# Nanobody design against a Breoghania protein-tyrosine-phosphatase

Target, protein-tyrosine-phosphatase from Breoghania: MCNVLFVCPDNAVLGPMAEACLNRAACGEMRAFSAAVHPAGRLHPRVERLLRGRGHATDALQPKSWEIFALPHAPAPDLLIGLGLRLPFVEPEWNGHPQRRHWHLTALDGDPAAGDIPALYQAIKTAVSDFLLDENGPPMRRAG

Starting nanobody, numbered sequentially: EVQLVESGGGLVQAGGSLRLSCVASGISFNLNYMAWYRQPPGNERDWVATIINGFLSYADSVKGRFTVSRDNAKNTLYLQMNSLEPEDTATYYCWDLQRQIWGQGTLVTVSS

A model of the two together, with the target as the first chain:
């Protein structure tokens, strides 16, 4: 099981969409989580509505601090993926040695909450699909 | 405001079973980032189990004997404790990892 942690500006828009898309597509080979350095108070209402309308469960997608995943008994990240930010110079003390990636979302122009959320969702869904099919994808085995 | 209330503790014989409940209340209840801890008499709190977005982890001392589950309709987290040993005697707490709040605790006593 490969643990993927999406890190985003506030965990209210981008991270939740990426987490939902990857958990749906990965078929048990990976587990996705999302977090922020400075999480918002709640999931963006339009993001929640869109994800529910596309059949995603949203109850576990509330914003959270990335420090949770450095706790001794939390799932340790194997891969950190920055969304809409460059990963900060100072990171939590991870329990392992995660690899780091950054995804460039072409639909993203400024504040994600002010943007076209359906377009961002589609861009993230495409990025997840490309990630799962790319030979430079996650370091874990893809199929059993 | 999220509040956590544990219940279901009591006296049980070694080898017995007990189910603890942690009821969460508050306007925005969604407790997907929770843990169980226990505090044996005269000792510090020890980690028992964690649930993070459906990912379950258990302390080695309780693996195979304790099971975490949830009832979403009741906003309740459960700890099913089987094959109890006297060393399991403690006050059991649920903890919300995201909000960093503790419940009040429920006492479990396992007699020989």

All structures and outcomes here reflect a computer model's view of the interface, not laboratory measurements.

## Asn30Ser, Asn32Phe and Asn53Ile

Together, Asn30Ser and Asn32Phe in CDR1 and Asn53Ile in CDR2 ranked better than the start and gave the working design. Phe32 traded a hydrogen bond to the target's Asp59 backbone for packing against Asp59 and Ala60. Ile53 gave up a hydrogen bond to target Glu19, kept target Phe33 and reached Ala60. Position 30 remained peripheral, while binder Tyr33 gained target Phe69. Added nonpolar contact may have outweighed the lost bonds, but no mutation could be credited alone.

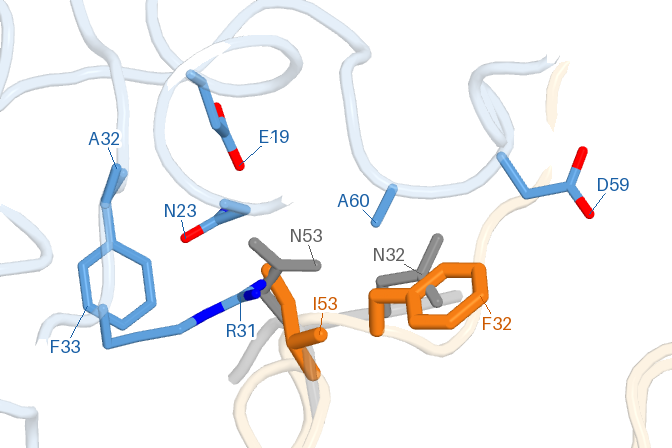
Asn53Ile and Asn32Phe, with old side chains gray, new ones orange, and target residues including Glu19, Phe33, Asp59 and Ala60 blue. Each close-up shows one of several predicted models, with close polar atoms joined by dashes; the description keeps to bonds found in a majority of the models.

## Tyr33Phe

The calculation disfavored Tyr33Phe in CDR1. Tyrosine had rested against target Lys64, Ile68 and Phe69, whereas phenylalanine kept only Lys64. The hydroxyl perhaps helped seat the ring against the target's helical residues.

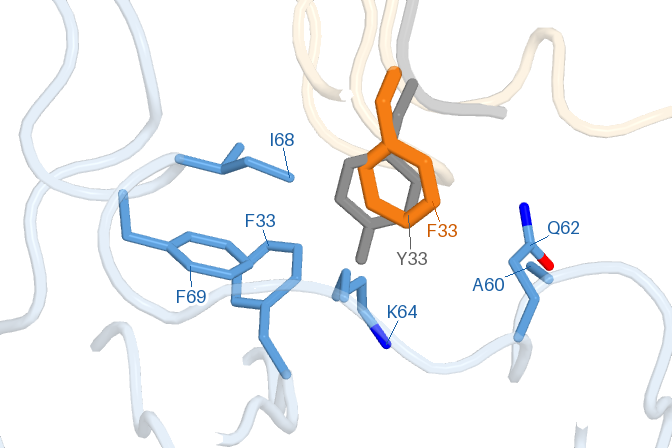
Binder Tyr33Phe near target Lys64, Ile68 and Phe69.

## Phe32Arg

Phe32Arg ranked far worse. The ring had covered target Asp59 and Ala60, and the variant could not be placed reliably. Although arginine might seem a natural partner for aspartate, a flexible, charged chain apparently suited this surface poorly.

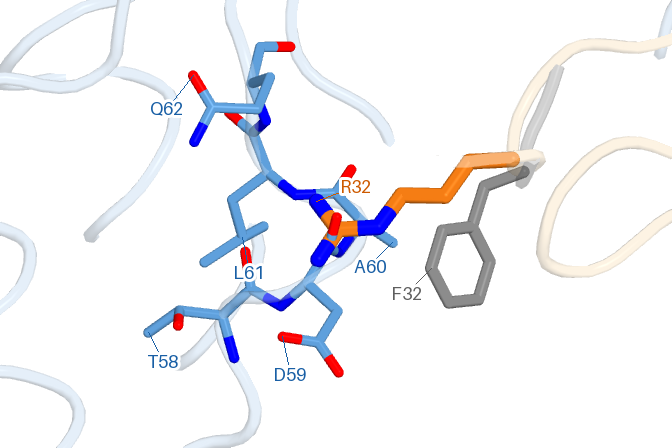
Phe32Arg overlaid on the earlier design's pose, near target Asp59, Ala60 and Gln62.

## Phe32Tyr

Phe32Tyr left the ranking essentially unchanged, and phenylalanine stayed. Either ring lay against target Asp59 and Ala60, suggesting that the aromatic surface mattered and the hydroxyl added little.

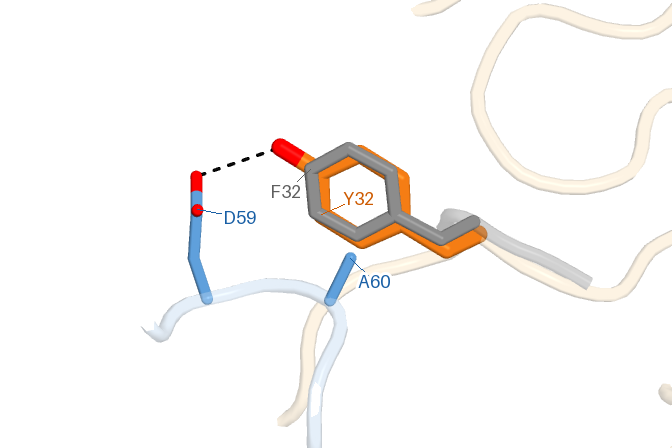
Phe32Tyr beside target Asp59 and Ala60.

## Tyr33Arg, Ile53Met and Leu97Phe

The variant combining Tyr33Arg, Ile53Met and the CDR3 mutation Leu97Phe was strongly disfavored. No dependable complex emerged. The original residues had covered a largely nonpolar target surface including Phe33, Ile68, Phe69 and Leu71. Placing arginine near target Lys64 was one plausible liability, though it was not tested separately.

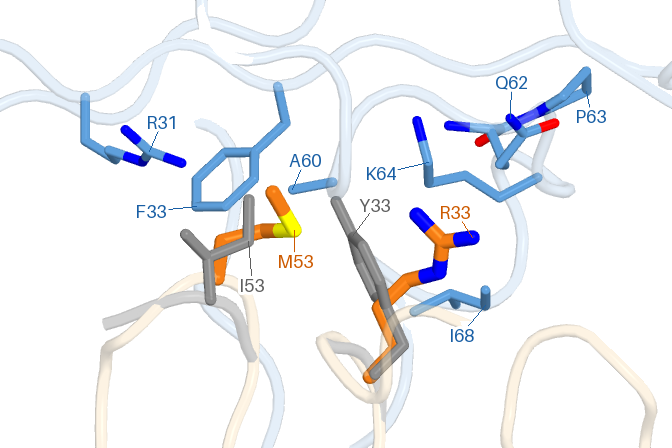
Ile53Met and Tyr33Arg overlaid on the earlier pose, near target Phe33, Ala60, Lys64 and Ile68.

## Gly54Lys

Gly54Lys in CDR2 was favored and entered the working design. Neither residue touched the target consistently, so direct contact did not explain the gain. Neighboring binder Phe55 newly reached target Ala74, possibly through a small adjustment of the loop.

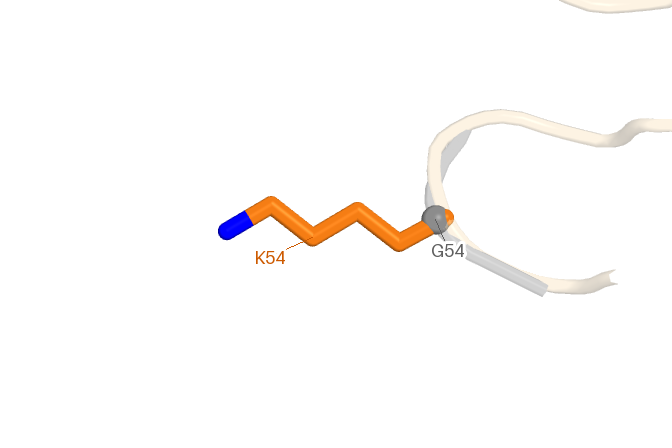
Gly54Lys, with no target residue close enough to draw.

## Tyr33Phe with Lys54 present

Repeated on the new working design, Tyr33Phe again ranked worse. Contact with target Lys64 survived while Ile68 and Phe69 were lost, strengthening the inference that the hydroxyl helped position the ring.

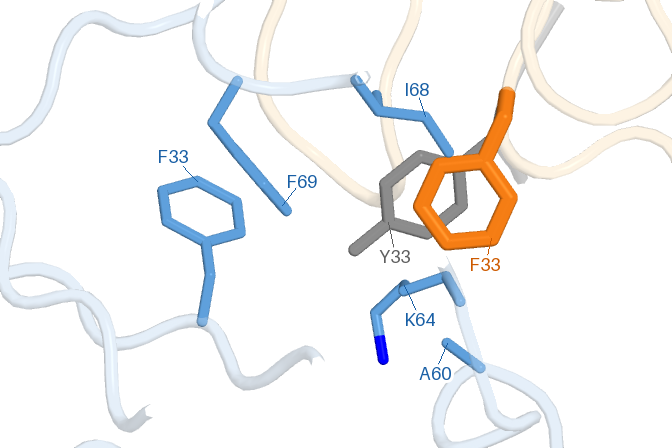
Binder Tyr33Phe among target Phe33, Ala60, Lys64, Ile68 and Phe69.

## Leu97His

The calculation strongly disfavored Leu97His. Leucine had nestled against target Ile68 and Leu71; with histidine, the binder's placement became uncertain. A polar ring was probably a poor match for these aliphatic side chains, which offer no hydrogen bonds to replace those with water.

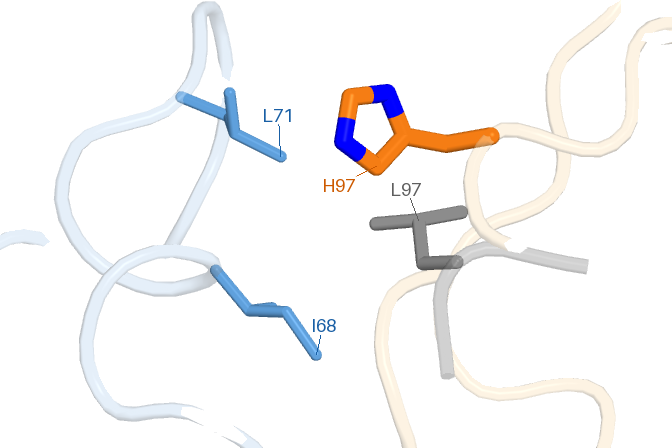
Leu97His beside target Ile68 and Leu71.

## Phe32Pro, Phe55Leu and Leu97Phe

Phe32Pro, Phe55Leu and Leu97Phe, spread across the three CDRs, together ranked far worse. The variant, which had no trustworthy pose, lacked the rings that had met target Asp59 and Ala60 from position 32 and target Arg31, Ala74 and Pro75 from position 55. Proline may also have distorted CDR1, and the effect of phenylalanine beside target Ile68 and Leu71 could not be separated.

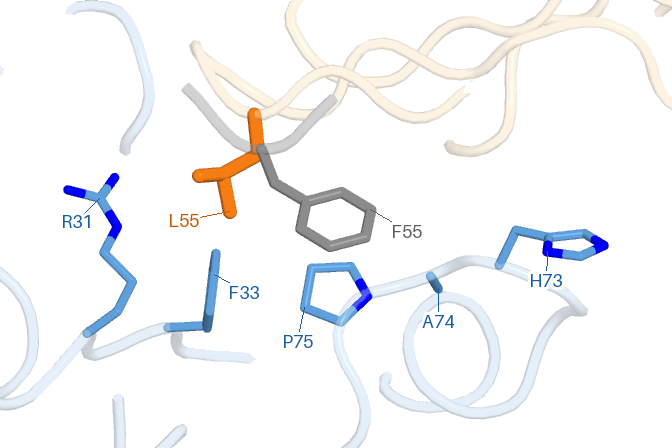
Phe55Leu near target Arg31, Ala74 and Pro75.

## Thr50Asp

With Thr50Asp in CDR2, the design ranked far worse. Both residues merely grazed target His73, but the binder shifted: its Ile52 lost target Ala74, and its Phe55 lost Ala74 and Pro75. The cost of partly burying a carboxylate may have displaced the loop.

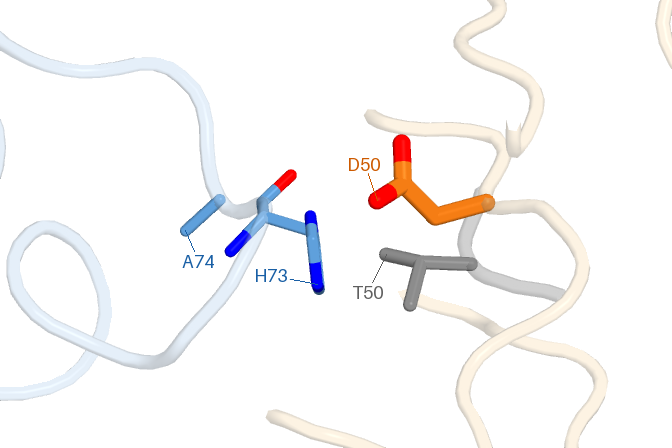
Thr50Asp beside target His73 and Ala74.

## Phe29Met, Tyr33Asp and Ile52Thr

Phe29Met and Tyr33Asp in CDR1, joined by Ile52Thr in CDR2, were heavily disfavored. Previously, Phe29 had met target Gln62, Tyr33 the patch around target Ile68, and Ile52 target Phe33, Ala74 and Pro75. The new complex could not be modelled confidently. Smaller, more polar residues at 33 and 52 plausibly removed too much hydrophobic surface, though individual effects were unresolved.

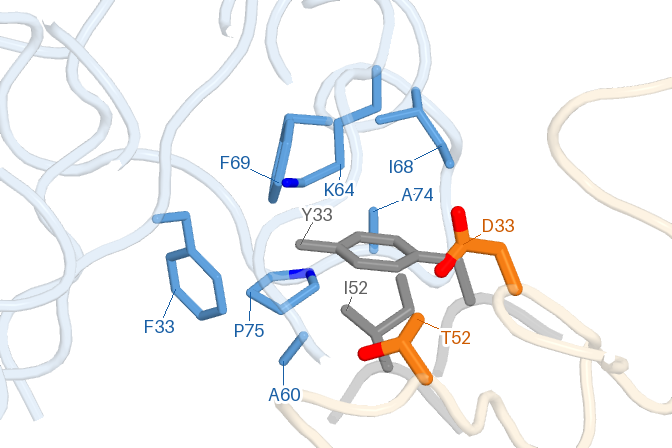
Tyr33Asp and Ile52Thr near target Phe33, Ile68, Phe69, Ala74 and Pro75.

## Phe29Ala, Phe32Asn and Ile53Asp

The combination of Phe29Ala, Phe32Asn and Ile53Asp ranked worse. Ala29 lost target Gln62, while Asn32 recovered its hydrogen bond to the target's Asp59 backbone. Asp53 kept target Ala60 but left Phe33 and sat near the similarly negative Glu19. Binder Tyr33 exchanged target Ile68 and Phe69 for a hydrogen bond to the Ala60 backbone. Repulsion and lost packing together seemed to outweigh the new bonds.

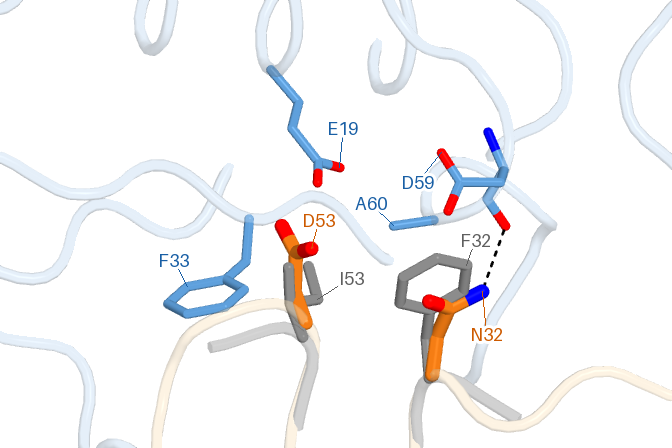
Phe32Asn and Ile53Asp with target Glu19, Phe33, Asp59 and Ala60.

## Leu97Tyr

Leu97Tyr ranked about level with the working design and was not retained. Tyrosine preserved the contacts with target Ile68 and Leu71 and hydrogen-bonded to the Pro72 backbone, while binder Gln98 reached Ile68. A large ring evidently could fit here, but the extra contacts brought no net benefit.

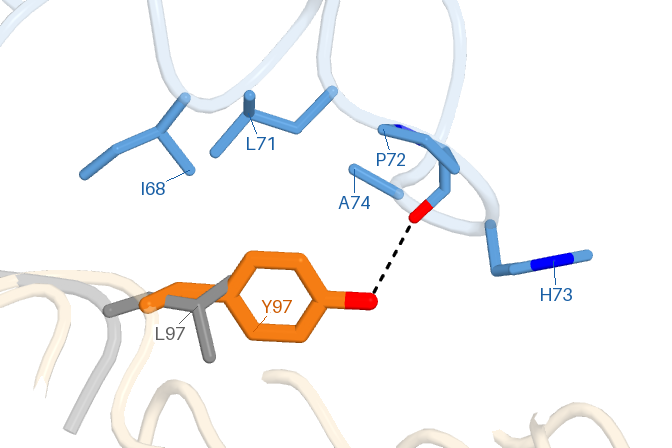
Leu97Tyr beside target Ile68, Leu71 and Pro72.

## Ile52Leu

Ile52Leu was strongly disfavored by the calculation. Leucine still met target Ala74 and Pro75 but lost target Phe33, and binder Phe55 lost Ala74. Because leucine and isoleucine are isomers, shape was the likely cause: branching closer to the backbone seemed to fit this site better.

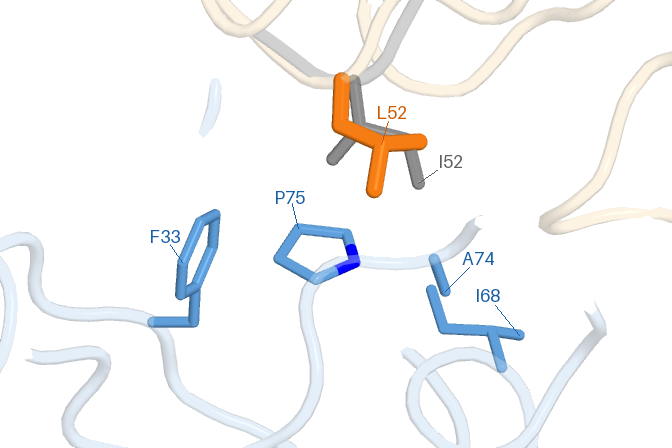
Ile52Leu among target Phe33, Ile68, Ala74 and Pro75.

## Gln98Ile

The calculation favored Gln98Ile in CDR3, and it joined the working design. Glutamine's hydrogen bond to the target's Pro63 backbone gave way to packing against Gln62 and Lys64. Both have methylene groups beneath their polar tips, which may have offered isoleucine a suitable surface.

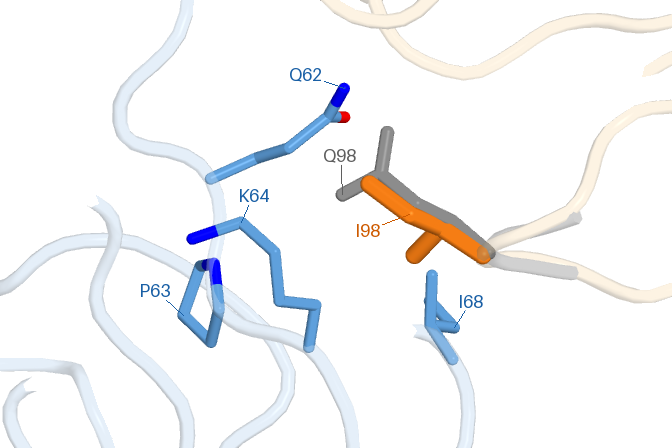
Gln98Ile near target Gln62, Pro63 and Lys64.

## Tyr33Lys, Leu97Phe and Arg99Ser

A variant carrying Tyr33Lys, Leu97Phe and Arg99Ser ranked far worse. Its arrangement on the target was uncertain. The mutations replaced the residues lying against target Ile68 and removed the CDR3 arginine that had hydrogen-bonded to target Gln62. Lysine near target Lys64 may have added repulsion, but the causes could not be disentangled.

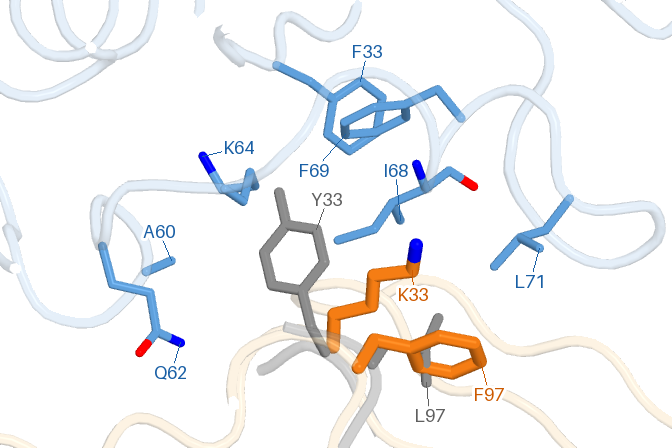
Tyr33Lys and Leu97Phe overlaid on the earlier pose, near target Lys64, Ile68, Phe69 and Leu71.

## Ile52Arg

Ile52Arg ranked far worse than the working design. Isoleucine had fitted against target Phe33, Ala74 and Pro75, whereas arginine yielded no convincing pose. A nonpolar site sensitive even to leucine probably could not accommodate a long, charged chain.

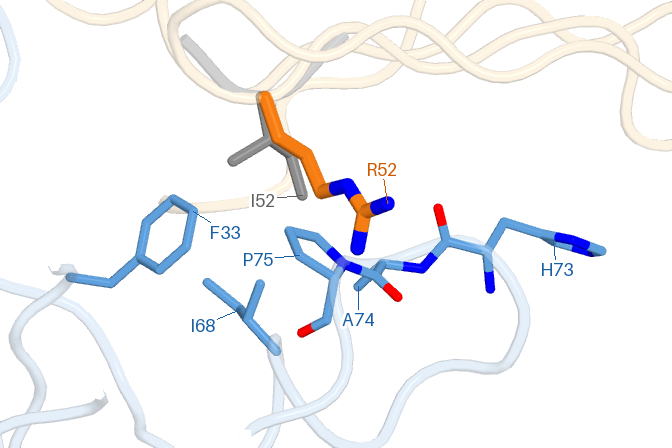
Ile52Arg overlaid on the earlier pose, near target Phe33, Ala74 and Pro75.

## The final design and the target's preferences

The best design carried Asn30Ser, Asn32Phe, Asn53Ile, Gly54Lys and Gln98Ile. It ranked far better than the start, and its interface was predicted with confidence.

Final sequence: EVQLVESGGGLVQAGGSLRLSCVASGISFSLFYMAWYRQPPGNERDWVATIIIKFLSYADSVKGRFTVSRDNAKNTLYLQMNSLEPEDTATYYCWDLIRQIWGQGTLVTVSS

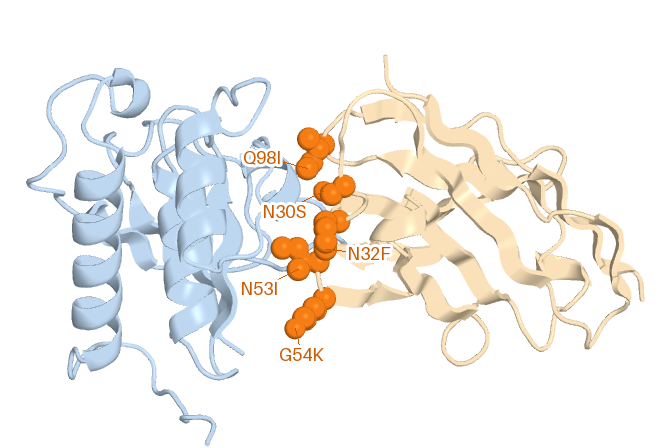
The final complex, with the target pale blue, the binder pale orange and side chains differing from the start as orange spheres.

The predictions favored closely fitted, largely nonpolar contact with a target surface made mostly of loops. Single mutations gave the clearest evidence: phenylalanine or tyrosine at binder position 32 over target Asp59 and Ala60, tyrosine at 33 against Lys64, Ile68 and Phe69, and isoleucine at 52 against Phe33, Ala74 and Pro75. In CDR3, they supported leucine or tyrosine at 97 beside target Ile68 and Leu71, and isoleucine at 98 along Gln62 and Lys64. Lysine at 54 was preferred to glycine without steady contact of its own.

Other binder residues contributed modelled contacts but were not tested alone. Ile53 and Phe55 extended the packing around target Phe33 and Pro75, and framework Trp47 met target His73. Ser30 and Arg99 hydrogen-bonded to target Gln62, with Ser30 also reaching the Asp59 backbone.

The predictions argued against charged residues at binder positions 32, 50 and 52 and, on evidence from combined mutations only, at 33 and 53. They also disfavored histidine at 97, and even the conservative changes to phenylalanine at 33 and leucine at 52.